Student: The target is an AAA domain-containing protein from Gammaproteobacteria.

Target sequence: MDARDIANDYDALWRVMRDAKEGLVRIQVVPNPMRYILENFFAFTGNAQRFEDILQQLSAEDGTFRPLERFLNRGAHWDETNIAHIGWGQFNITYYLSKLEAVFQAVGHPEHYRLKMGLPEAQ

Starting minibinder: NPALEDYYYLLGGEGSPRARRRFNRRSMRKLRYLRDNPDASGAERRRVYRRIFALLEAAVEALAQ

In silico complex, binder last:
């Protein structure tokens, strides 16, 4: 995969988030694209911390991030033992998207989330 | 970065690297289609995401064998 394909893939990942917000995406499809968004964003910004470390810190301060942390980790380890048996019904996609937004806010880039989701500017 | 495609959908498990690359390629092709066709109806987009989910289910079932 060359650098042009990676850049095009970032936009495609955000399209998944927008379509998920509209109820078009099965929840089990969402964790991997969301995880990839965060990895690419932290790489783009030169952040020395991995998004997993930031998410762990957020979860320690605010337990409402813990479901997002588990959601993204499960997406990375979806194998033959997990995907058919995962009960994701406790939290819907709106909840996970709101926590994704909160991650971008916590790292100082709330406008990036708003831009990529096609939302009005807060300022 | 060789882990990027494998990272998208199904990493881990005992599957072959070739099978994982094929799965990721098929899934990413569908995501690129949706990016390139913003006017696709909600019904069409939902059908594409169901196909991606079916690919994921098939991969999990194959690994569970």
């Amino acid at each position: 995969m060359d650098a042009r394909d990676i850049a095009n893939d970032y936009d495609a990942l955000w399209r998944v988030m927008r379509d998920a917000k509209e109820g078009l995406v099965r929840i089990q499809v969402v964790p991997n694209p969301m995880r990839y968004i965060l990895e690419n964003f932290f790489a783009f910004t030169g952040n020395a911390q991995r998004f997993e470390d930031i998410l762990q810190q957020l979860s320690a301060e605010d337990g409402t991030f813990r479901p997002l942390e588990r959601f993204l980790n499960r997406g990375a380890h979806w194998d033959e033992t997990n995907i058919a048996h995962i009960g994701w019904g406790q939290f819907n996609i709106t909840y996970y998207l709101s926590k994704l937004e909160a991650v971008f806010q916590a790292v100082g880039h709330p406008e990036h989330y708003r831009l990529k989701m096609g939302l009005p500017e807060a300022q | 970065n060789p882990a990027l495609e494998d990272y998208y959908y199904l990493l881990g498990g005992e599957g072959s690297p070739r099978a994982r690359r094929r799965f990721n390629r098929r899934s990413m092709r569908k995501l690129r289609y949706l990016r390139d066709n913003p006017d696709a109806s909600g019904a069409e987009r939902r059908r594409v995401y169901r196909r991606i989910f079916a690919l994921l289910e098939a991969a999990v079932e194959a690994l569970a064998q």

Tutor: Every structure and outcome here comes from comparing computed models, not from measurement.

Student: Tell me what Y7V/Y49W in the binder does to affinity for the target.

Tutor: It lowers predicted affinity sharply. In the starting design, our parent, Y7 rests against target Y36 and E39, while Y49 lies against target V16 and V25 and hydrogen-bonds to D19. The mutant cannot be placed reliably. Tryptophan lacks tyrosine's hydroxyl and valine has less reach, so either could be responsible. The parent stays.

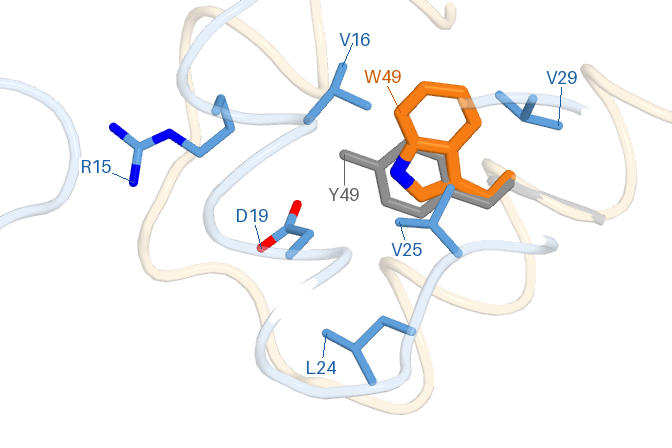
Y49W near target V16, D19 and V25, with the old side chain gray, the new one orange and target residues blue. The close-ups each come from a single predicted structure, whose polar contacts are dashed; a bond that most other predictions lack is treated as absent in the text.

Student: Should I prioritize E5Q/Y9N when choosing which binders to make?

Tutor: Yes; predicted binding rises, and this becomes the parent. E5 and Y9 only graze target M1 and N32, respectively, and neither replacement holds a contact. The binder shifts: Y7 trades target Y36 for P31, L11 gains target N32 and R35, and L56 leaves target W78 and I83. The benefit may therefore be indirect.

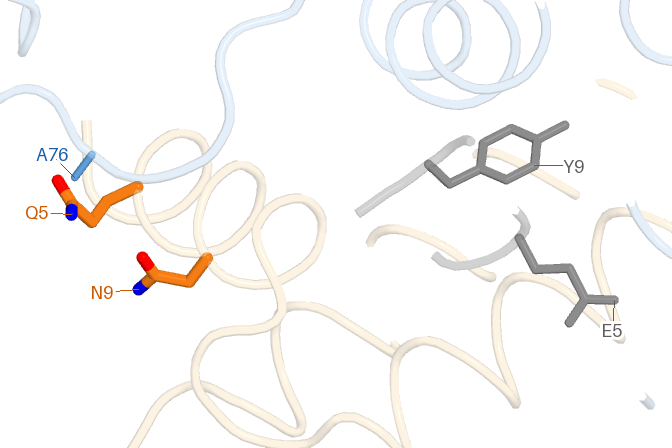
Y9N and E5Q, with target A76.

Student: Does L11V/F53Y reduce the binder's affinity?

Tutor: Yes, modelled affinity decreases greatly. Y53 keeps the contacts F53 has with target R26, Q28 and V29. V11 gives up leucine's packing against target N32 and R35, making a backbone hydrogen bond to that arginine instead. The shorter side chain may fit poorly, or the added hydroxyl at 53 may be costly to bury.

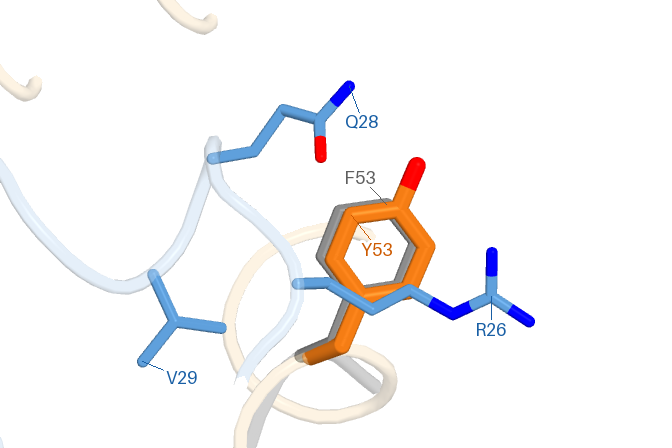
F53Y beside target R26, Q28 and V29.

Student: Is binding diminished in the N9D/L63A mutant?

Tutor: Yes, it is predicted to be diminished. Neither position has a lasting target contact before or after. The binder moves, separating Y7 from target P31 and L11 from target N32, but the contacts don't reveal why.

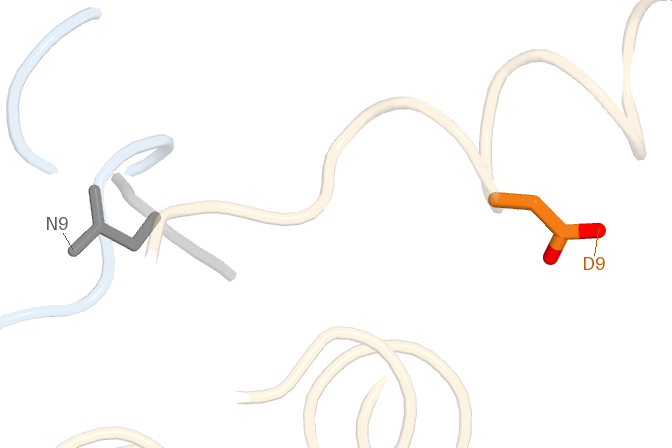
N9D, with no target residue close enough to show.

Student: R45K/I52L: good idea or bad idea for binding?

Tutor: Bad idea; predicted binding drops steeply, with no dependable placement. In the parent, R45 forms a salt bridge with target D19 and leans on L24, despite the target's positive R15 nearby. I52 touches target V29. The substitutions preserve charge and hydrophobicity, which suggests that shape matters at one or both sites.

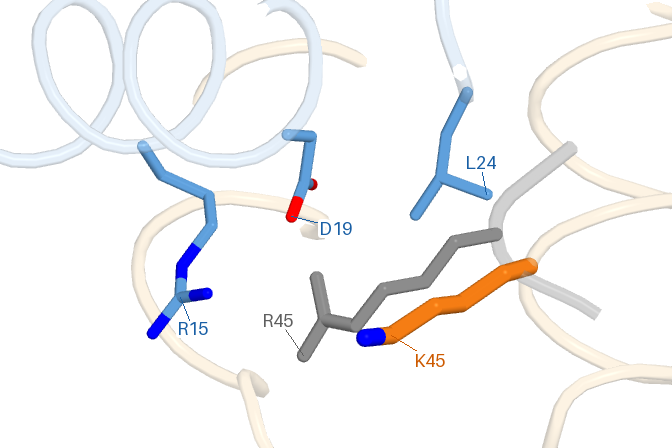
R45K among target R15, D19 and L24.

Student: What does Q5H/L11I/R45H do to affinity?

Tutor: It lowers it greatly in the prediction, leaving the binding arrangement uncertain. Q5 has no stable contact to lose. Histidine, shorter and mostly neutral, probably cannot replace R45's salt bridge to target D19, and isoleucine's earlier branching could disturb L11's fit against target N32 and R35.

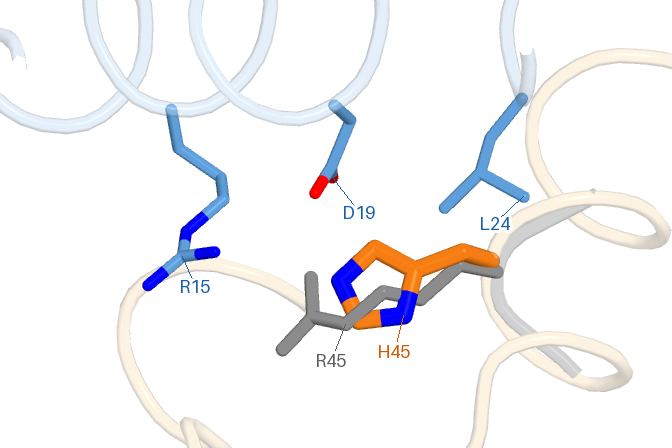
R45H near target R15, D19 and L24.

Student: Should I prioritize N1R/L11F/M28A?

Tutor: No, deprioritize it; computed binding falls a long way, and no convincing complex forms. N1 has no regular partner. Phenylalanine might crowd target N32 and R35 where L11 fits, while alanine removes most of the side chain that M28, on the second helix, lays against target D9.

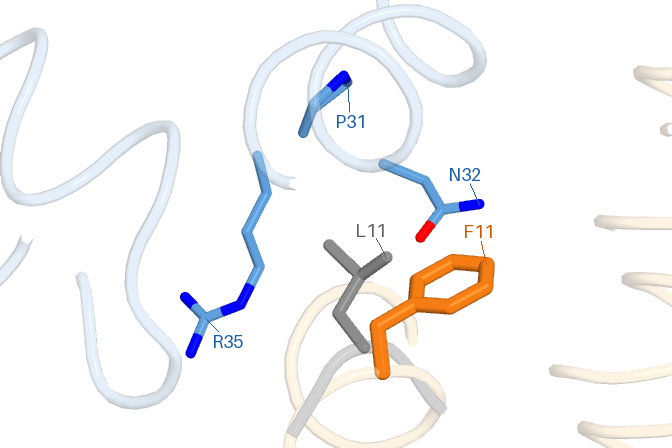
L11F beside target P31, N32 and R35.

Student: Does R32Y/R45Q reduce affinity?

Tutor: Yes, predicted affinity decreases sharply. The parent's R32 and R45 form salt bridges with target D9 and D19, respectively. The mutant's position is unresolved, but removing both positive charges plausibly leaves those acidic residues without their partners.

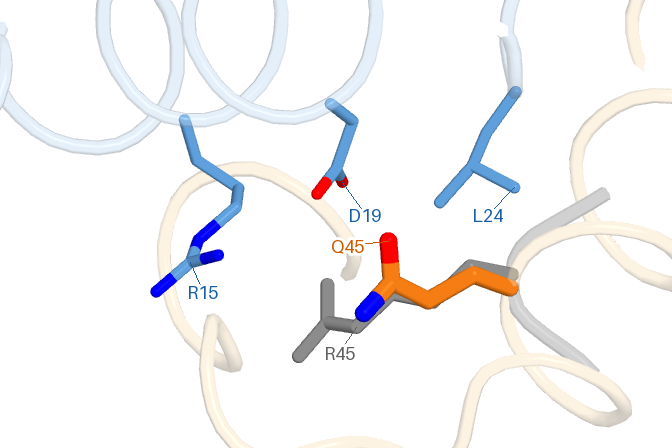
R45Q with target R15, D19 and L24.

Student: Is binding diminished with L4D/M28R/G42A?

Tutor: Yes, diminished in the model. D4 loses leucine's contact with target W88, and R28 only brushes target D9 despite their opposite charges, although A42 sits more firmly against target L24 than glycine does. The binder also shifts, taking Y7 off target P31 and L11 off target N32 and R35. Lost hydrophobic packing may outweigh the gain.

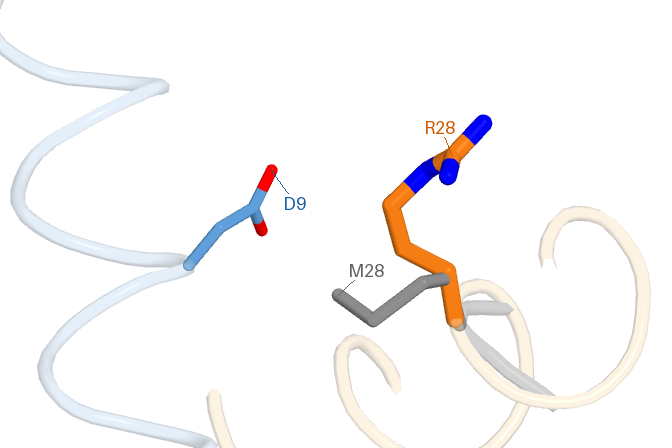
M28R beside target D9.

Student: Is L11H/N24T/Y49M a good or bad idea?

Tutor: Bad; expected binding drops heavily, and the mutant finds no clear seat. In the parent, L11 meets target N32 and R35, N24 hydrogen-bonds to target N32 and Y36, and Y49 to target D19. Methionine cannot supply that last bond, and threonine may not reach the others, but their effects cannot be separated from that of L11H.

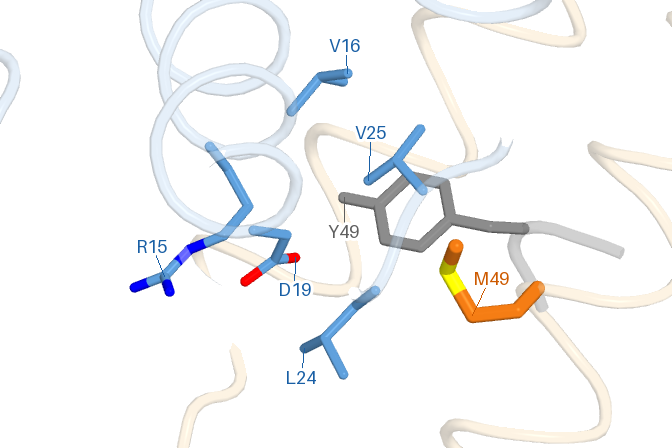
Y49M near target V16, D19 and V25.

Student: Tell me what R32M/F53L does to affinity.

Tutor: It lowers predicted affinity greatly, with no trustworthy arrangement to inspect. Methionine cannot reproduce R32's salt bridge to target D9. Leucine remains hydrophobic, but may cover target R26, Q28 and V29 less well than F53's broad ring.

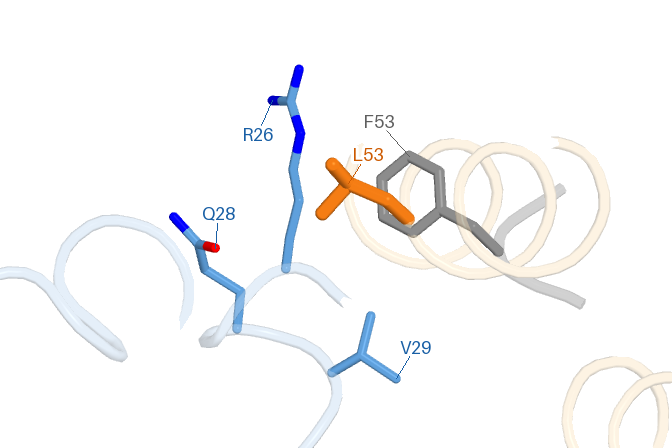
F53L with target R26, Q28 and V29.

Student: Does Y8L/L34Y/R45E deserve priority?

Tutor: No; modelled binding falls steeply, and the placement is doubtful. The parent's Y8 hydrogen-bonds to the backbone of target R70 and touches I83, while L34 just skims target R15. Leucine cannot make Y8's bond, and glutamate at 45 would probably repel target D19.

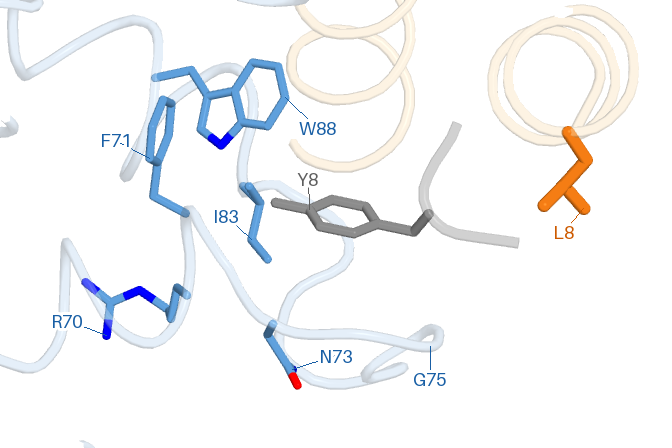
Y8L near target R70, I83 and W88.

Student: Does G12F/L31G reduce affinity?

Tutor: Yes, it seems to decrease greatly, and the prediction settles on no clear complex. G12 lies at the edge of target R74, where a ring may not fit. Glycine at 31 removes the leucine that covers target V16 and could also loosen the second helix.

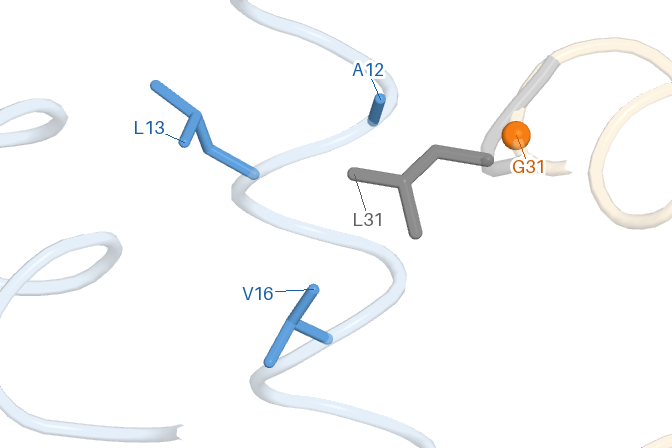
L31G beside target A12, L13 and V16.

Student: Is binding diminished in the R45H/F53K mutant?

Tutor: Yes, severely in the prediction, which cannot position it with confidence. Both substitutions affect the third helix. R45's salt bridge to target D19 is probably lost, and lysine puts a positive charge where F53's ring lies against target R26, Q28 and V29.

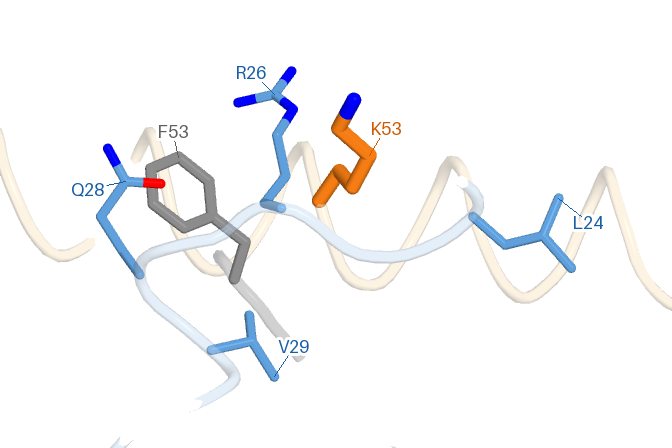
F53K near target R26, Q28 and V29.

Student: L10F/E14R: good idea or bad?

Tutor: Good idea; predicted affinity rises, making this the new parent. Neither position holds a target contact before or after. Y7 moves from target P31 to Q28, and L11 leaves target N32 and R35, so those contacts appear dispensable. The contacts offer no clear explanation for the gain.

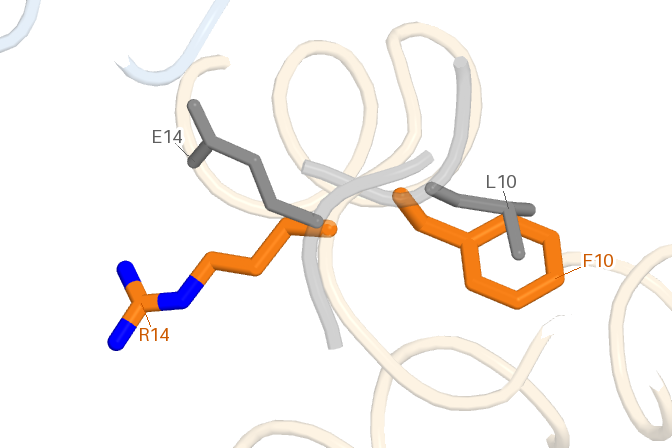
E14R and L10F, with no target residue close enough to show.

Student: What does A3T/Y8A/G15R do to affinity?

Tutor: It raises computed affinity, and all three substitutions carry forward. Y8's backbone-directed hydrogen bond to target R70 and its packing against R70 and N73 disappear, while A8 still touches target W88. Binder N24 gains packing against target Y36. Binder positions 3 and 15 remain without stable contacts. A smaller residue at 8 may let the binder settle better, though no mutant isolates that substitution.

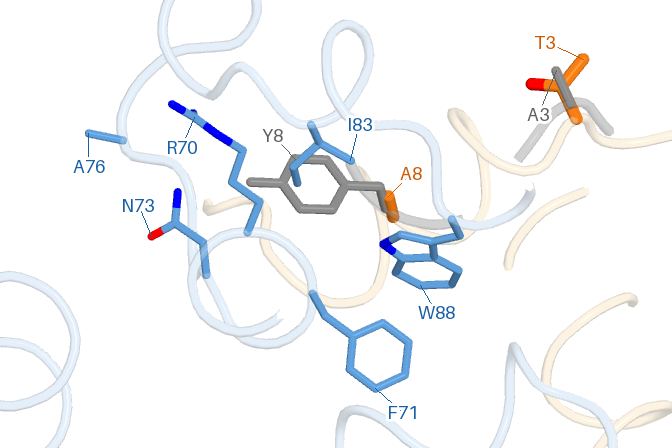
Y8A and A3T, with target R70, N73 and W88.

Student: Should I prioritize S16A/K30L?

Tutor: No particular reason; predicted binding is about unchanged, so the parent stays. Neither site engages the target in either form. A8 gains target W78, while L11 loses packing against target W88 and N24 against target Y36, changes that may roughly cancel.

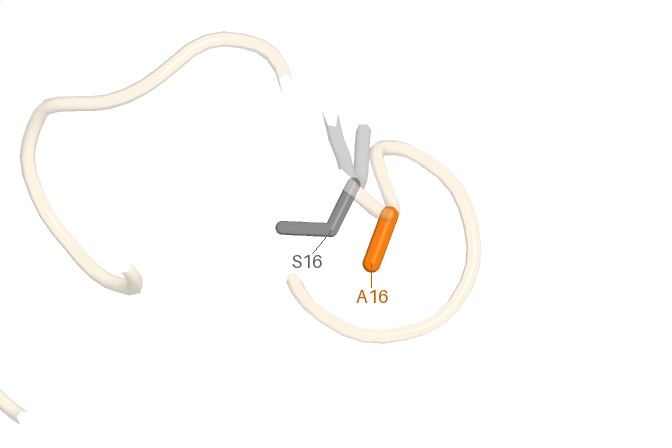
S16A, with no target residue close enough to show.

Student: Does A8V/R32K/I52A reduce affinity?

Tutor: Yes, modelled affinity decreases sharply, with no reliable fit. Valine could crowd target W88 where A8 sits, lysine may not match the geometry of R32's salt bridge to target D9, and alanine probably falls short of target V29, which I52 reaches.

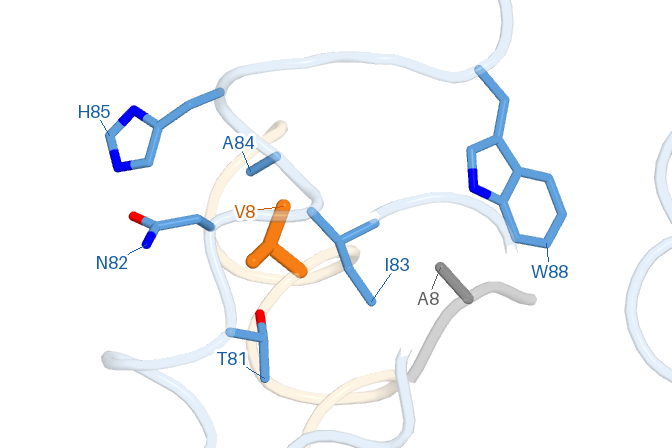
A8V near target I83, A84 and W88.

Student: Is binding diminished with L31V/R45Q?

Tutor: Yes, it is predicted to be greatly diminished, and the complex is uncertain. Valine has less reach than L31 toward target V16. Glutamine lacks the charge for R45's salt bridge to target D19, and may also lose its packing against target R15 and L24.

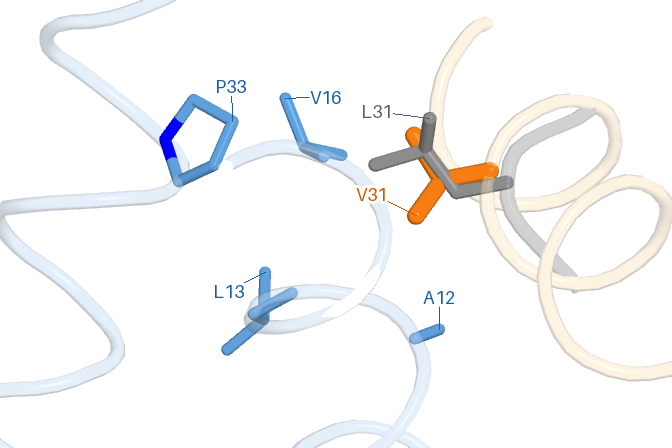
L31V beside target A12, L13 and V16.

Student: Which design comes out best overall?

Tutor: The one carrying A3T/E5Q/Y8A/Y9N/L10F/E14R/G15R. It is predicted to bind far better than the start, with a confidently modelled interface.

Its sequence: NPTLQDYANFLGGRRSPRARRRFNRRSMRKLRYLRDNPDASGAERRRVYRRIFALLEAAVEALAQ

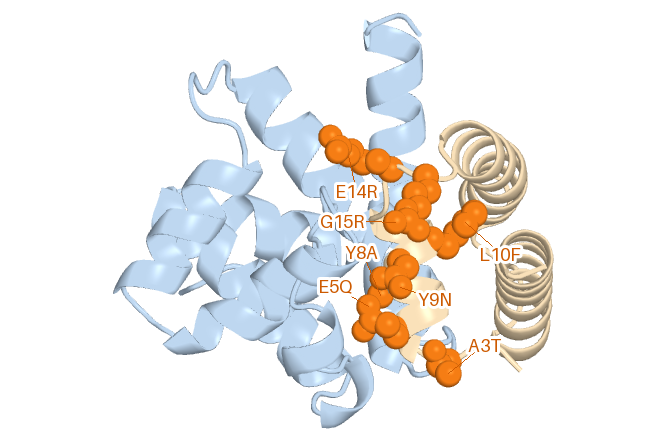
The final complex, with the target pale blue, the binder pale orange and side chains that differ from the start as orange spheres.

Student: What does this target want from a binder?

Tutor: The predictions favor arginines at 32 and 45 to pair with target D9 and D19, tyrosine at 49 to hydrogen-bond to target D19, and asparagine at 24 for target N32 and Y36. Around these they favor well-fitting hydrophobic side chains: M28 against target D9 and L13, L31 against target V16, I52 against target V29, and F53's ring across target R26, Q28 and V29.

The gains come from in and around the first helix, often at positions without direct contacts. In the final model, L4, Y7, a small A8 and L11 gather around target W88.

The predictions argue against removing the salt-bridging charges, shrinking the hydrophobic contacts on the second and third helices, or replacing L11. Even conservative substitutions at these sites appear in mutants that fare much worse. Because every mutant combines substitutions, each position's own importance remains an inference.